Shaping a nanobody against a Nocardia PqqD family chaperone

How can a binder hold a site that is partly greasy and partly polar? The target, a PqqD family chaperone of lasso peptide biosynthesis from Nocardia, presents hydrophobic side chains among charged ones on its helices, beside a strand whose backbone offers hydrogen bonds.

The target sequence: MDTTTPRPGLSFVRTEYGGVVLDLKQGEYWRLNPVGAEVFASLLAGDAADPVAAVLDRFDVDAVTAQRDVAELVSHLRAVGLVPS

The starting nanobody: EVQLVESGGGVVQPGGSLRLSCAASGFTVSSYPLYWYRQAAGIERELIAAISVLGDTDYVDSVKGRFTISRDNSENTMYLQMNSLRAEDTGLYYCARANLPSKFLIPLSKGNYSWGQGTLVTVSS

Predicted starting complex, target first:
Amino acid sequence: MDTTTPRPGLSFVRTEYGGVVLDLKQGEYWRLNPVGAEVFASLLAGDAADPVAAVLDRFDVDAVTAQRDVAELVSHLRAVGLVPS
Amino acid sequence: EVQLVESGGGVVQPGGSLRLSCAASGFTVSSYPLYWYRQAAGIERELIAAISVLGDTDYVDSVKGRFTISRDNSENTMYLQMNSLRAEDTGLYYCARANLPSKFLIPLSKGNYSWGQGTLVTVSS
């Protein structure tokens, strides 16, 4: 139900242009753009986090766009195994 | 079926230019992160240029200012414009597509791509 928390064993590093997620066990890594980095950081904070609110607070986007973008990114994070299905 | 076909390789003198093409089928080039890799003899393929779904480009330092990645949605083709070519640019050039059509999350591990067959670039006097 609340399985939007990224799985353990990942490293997240913020960069000037977003962030990088590393999975040292699998030897894989991904780049996140600025919006993606804020969403991922919010998901790491766990149950108290509201990634849609974080996007609205940090970026000049409307609520419908923020909701769609967060849902899309969570779907992609699940597809690659960074968030449990 | 996803296919990527590179063309435009050849023999060129140092200081010359080439434009490589990567014709795509089975997907739309604007919907996926896309990449150029090159492979010199006896070396692993190395990433040289990337273009995101949103059109942001990135390059390794050795090609910055000389190479330009681009795409043409009407031709469903990605390009690599290579200027000021050097002998060290010699190699087999591959185009690749991320297998995830994400605006926000860009995989950087080679195992998550679909690949072309490569086109040979030789820079010699």

All structures and binding effects here are computed predictions, not measurements. Numbering runs sequentially along each chain. Each trial makes a replacement in the parent, the best design so far, and only improvements are carried forward.

1. Is the L54I variant a stronger binder than the parent? No, it is predicted to be far weaker. Leu54, in the nanobody's CDR2 loop, only grazes target Asn33, yet with isoleucine the complex cannot be modelled reliably. So light a contact does not explain the loss.

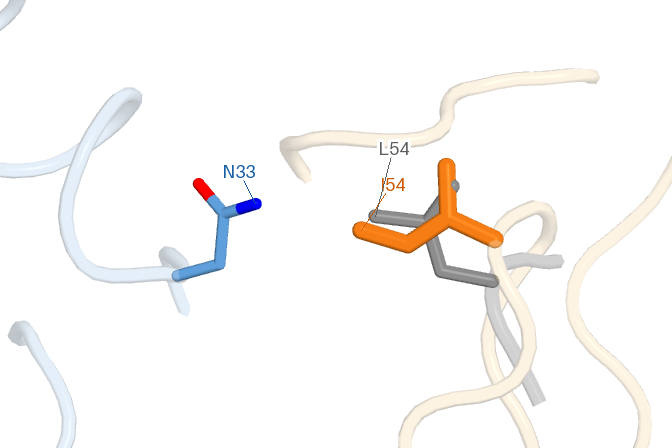
L54I is shown near target Asn33, with the old side chain gray, the new one orange and the target blue. Dashes in these pictures mark polar contacts in a single prediction; the discussion ignores those that don't recur across predictions.

2. Should L100I go into an affinity-maturation round? Yes, it is predicted to boost binding, and it joins the parent. In the CDR3 loop, Leu100 rests against target His76, whereas isoleucine meets target Val80. Branching nearer the backbone may suit this hydrophobic spot on the helix.

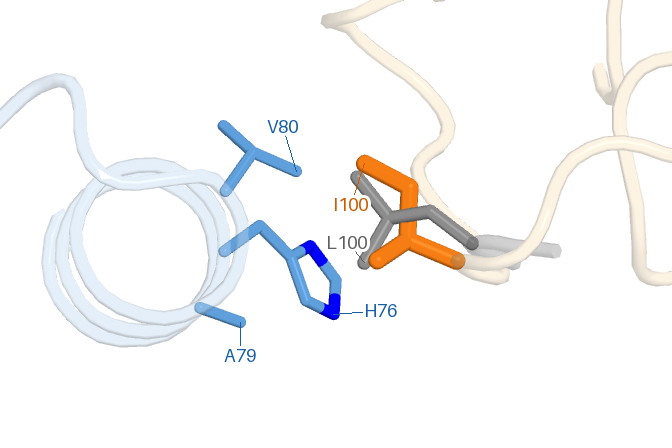
L100I is shown with target His76, Ala79 and Val80.

3. Is P101Q likely to strengthen binding? No, computed binding falls sharply. Pro101 in CDR3 merely brushes target His76, while glutamine gains a backbone hydrogen bond with it. Proline's value may lie in its ring, which restricts the loop's shape.

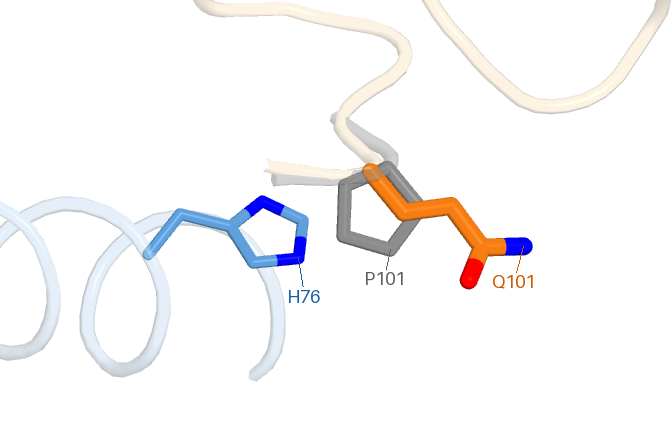
P101Q is shown with target His76.

4. With S109Y, would you expect a stronger or weaker binder? Much weaker, by prediction. Ser109 in CDR3 lies against target Glu28 and hydrogen-bonds to the backbone of target Tyr29. Tyrosine leaves no dependable binding arrangement, perhaps because its ring lacks room beside the strand.

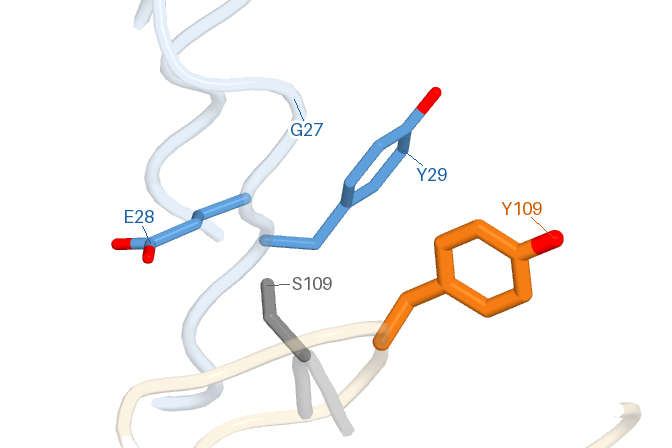
S109Y is shown with target Gly27, Glu28 and Tyr29.

5. Does the S109N variant bind more strongly than the parent? No, it is modelled as weaker. Asparagine keeps serine's contact with target Glu28 and its bond to the target's Tyr29 backbone, so the contacts leave the loss unexplained. A larger polar group may simply fit less comfortably.

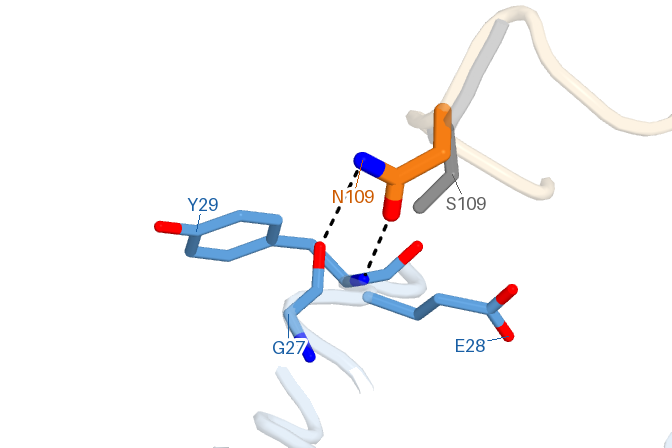
S109N appears beside target Gly27, Glu28 and Tyr29.

6. Does S109M belong in affinity maturation? No, it is predicted to undermine binding severely. Methionine lacks the hydroxyl that serine offers the target's Tyr29 backbone, and no convincing complex emerges. Together with tyrosine and asparagine, it suggests a need for something small and polar.

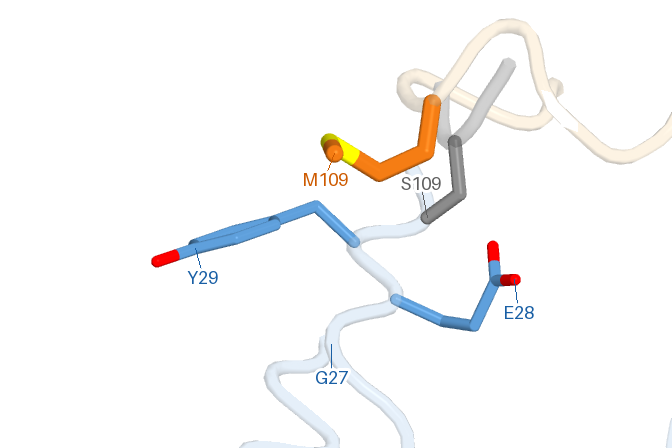
S109M appears beside target Gly27, Glu28 and Tyr29.

7. Is S102Q likely to tighten binding? No, a large loss is predicted. Ser102 in CDR3 touches target His76 and hydrogen-bonds to it, while the glutamine variant cannot be placed with confidence. The longer side chain may carry its polar group past that partner.

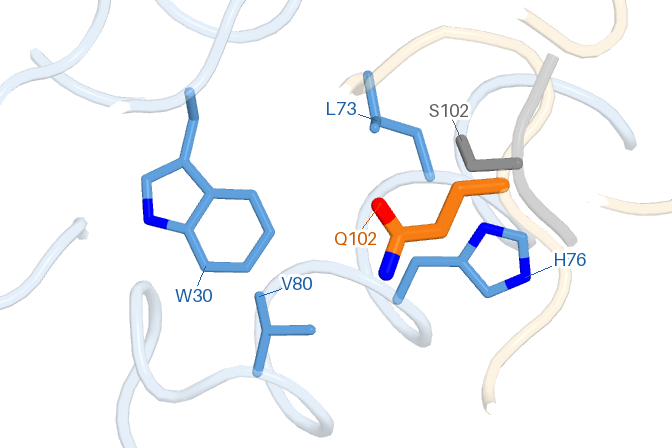
S102Q is drawn with target Trp30, Leu73, His76 and Val80.

8. Would you call the P101H variant stronger or weaker? Weaker, as modelled. Like proline, histidine only skims target His76. Elsewhere, binder Leu108 gains target Trp30 and Arg31, binder Phe104 trades packing against target Asn33 for Glu72, and binder Lys103 loses its salt bridge to target Asp69. These scattered shifts fit the idea that proline organizes the loop.

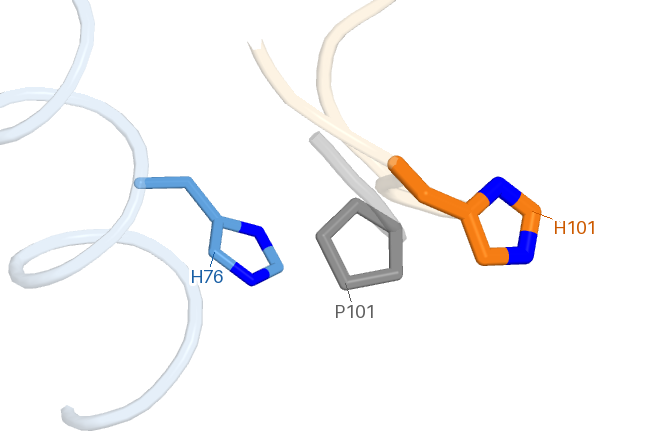
P101H is drawn with target His76.

9. Is the I106D variant a stronger binder than the parent? No, it is computed to be far weaker. Ile106 in CDR3 leans on target Arg31, and their backbones share a hydrogen bond. Aspartate might seem a natural partner for arginine, but it yields no reliable complex, possibly because stripping water from its charge costs too much.

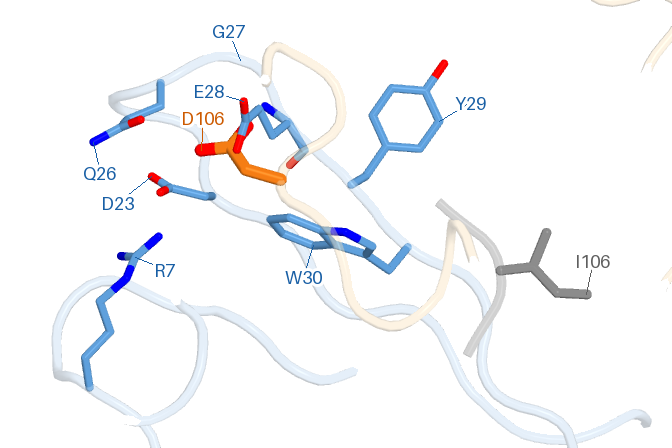
I106D, laid onto the parent's pose, is shown with target residues including Glu28, Tyr29 and Trp30.

10. Should S102Y be taken into affinity maturation? No, predicted binding declines. Tyrosine touches target His76 and Val80 but gives up serine's hydrogen bond. Although other CDR3 residues gain packing, binder Ile100 loses target Val80, and binder Lys103 loses its bridge to target Asp69. Tyrosine does less harm than the smaller glutamine, so size alone cannot explain this position.

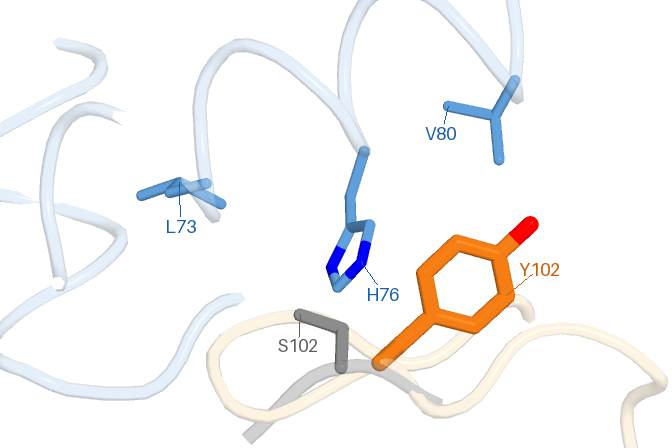
S102Y is shown with target Leu73, His76 and Val80.

11. Is F104T likely to improve binding? No, it is expected to weaken it. Phe104 in CDR3 nestles among target Asn33, Val35, Asp69 and Leu73. Threonine retains only Asn33, including the hydrogen bond between their backbones, and is presumably too short to reach the helices as the ring does.

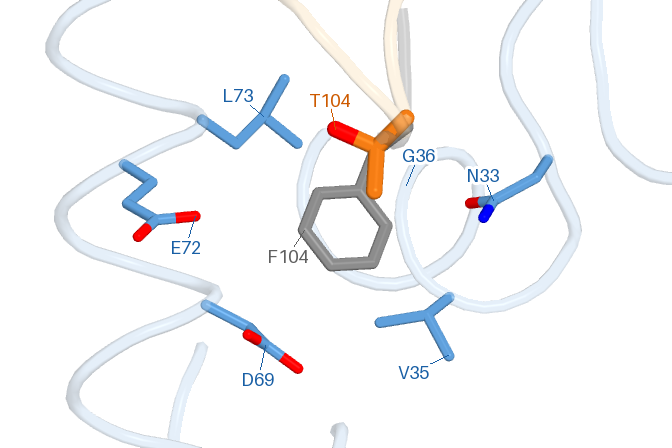
F104T appears among target Asn33, Val35, Gly36, Asp69, Glu72 and Leu73.

12. Would L108M make a stronger or weaker binder? Neither, as predicted binding is comparable. Leu108 in CDR3 lies against target Tyr29, with a hydrogen bond joining their backbones. Methionine keeps this and also reaches target Trp30 and Arg31, but the cost of ordering a flexible chain may cancel the gain. Leucine stays.

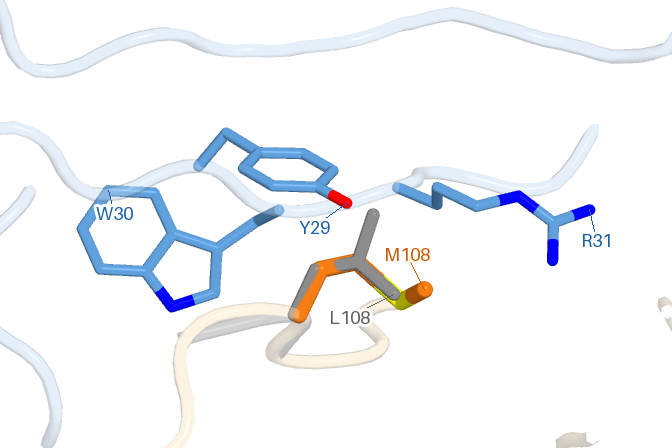
L108M is drawn with target Tyr29, Trp30 and Arg31.

13. Does the L108F variant bind more strongly than the parent? Yes, it is predicted to, and it becomes the parent. Phenylalanine preserves leucine's interactions with target Tyr29 and adds target Arg31, although binder Ser109 loses its bond to the Tyr29 backbone. Methionine also reaches Arg31, so the advantage plausibly comes from a rigid, flat ring, which suits aromatic and arginine neighbours.

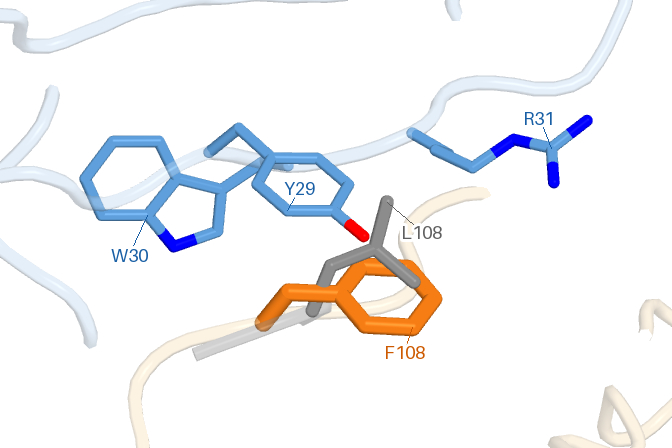
L108F is drawn with target Tyr29, Trp30 and Arg31.

14. Should D58E go into an affinity-maturation round? It is optional, since computed binding is about the same. Asp58 in CDR2 forms a salt bridge with target Arg31. Glutamate keeps the bridge and adds packing against that arginine to no evident benefit, so the parent retains aspartate.

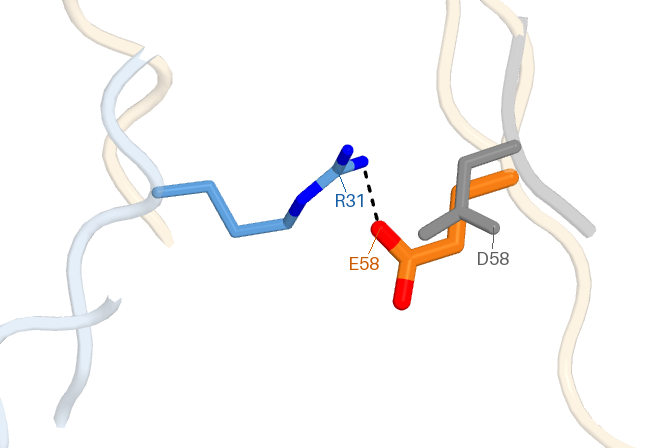
D58E is shown with target Arg31.

15. Is I106M likely to strengthen binding? Yes, a gain is predicted, and the replacement is kept. In this parent, Ile106 holds target Arg31 only through their backbone hydrogen bond. Methionine also lies against that arginine, and binder Leu105 gains target Leu73. A longer, unbranched, uncharged chain may let the loop settle more closely.

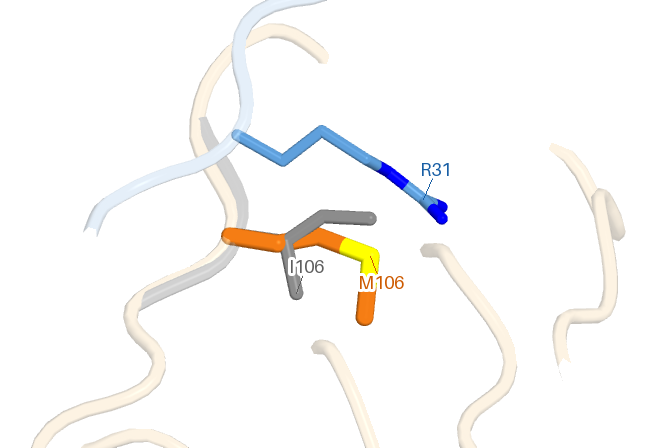
I106M is shown with target Arg31.

16. If D58E is made in this new parent, is the result stronger or weaker? Neither, by prediction, and Asp58 stays. Either acid bridges to target Arg31, though with glutamate, binder Met106 loses its packing there. The two chain lengths appear to serve about equally well.

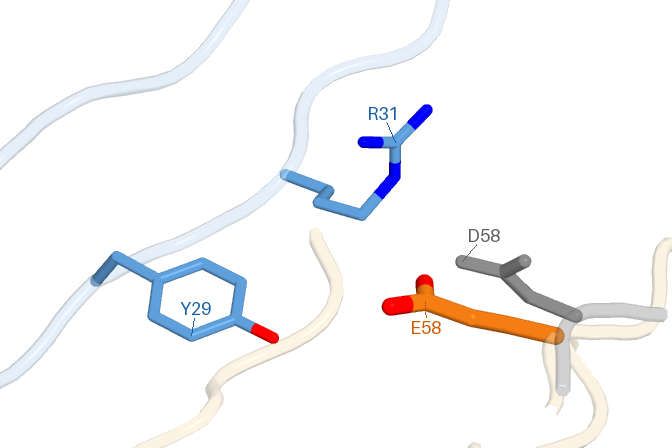
D58E appears beside target Arg31.

The best design overall carries L100I/I106M/L108F. Its interface is modelled with confidence, and it is predicted to bind far better than the starting nanobody.

Its sequence: EVQLVESGGGVVQPGGSLRLSCAASGFTVSSYPLYWYRQAAGIERELIAAISVLGDTDYVDSVKGRFTISRDNSENTMYLQMNSLRAEDTGLYYCARANIPSKFLMPFSKGNYSWGQGTLVTVSS

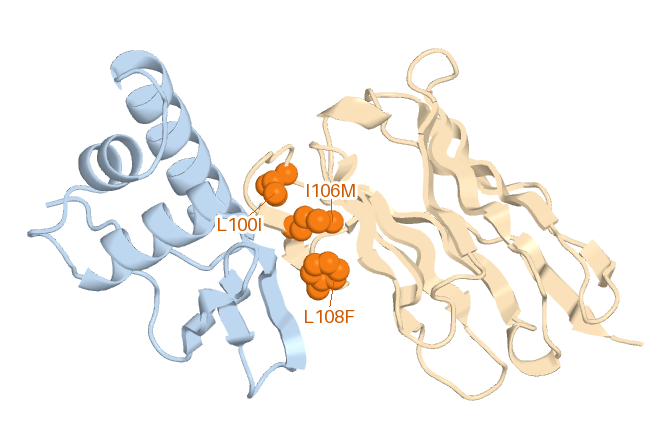
The whole final complex shows the target in pale blue and the binder in pale orange, with the L100I/I106M/L108F side chains as orange spheres.

What, then, does this target want? The predictions favor a CDR3 whose residues 104, 106 and 108 pair backbone to backbone with target Asn33, Arg31 and Tyr29. Their preferred side chains are hydrophobic: aromatic at 104 and 108, long and unbranched at 106. Binder Leu105 lies between the target's strand and helix, binder Pro107 meets target Trp30, and the branched binder Ile100 covers target His76 and Val80. Either acid at binder position 58 can partner target Arg31.

Around that core, the predictions favor keeping the binder's Leu54, its rigid Pro101 and its small, polar Ser102 and Ser109. They argue against enlarging those serines, shrinking Phe104 or placing a negative charge at 106, and against assuming that added contacts alone improve predicted binding.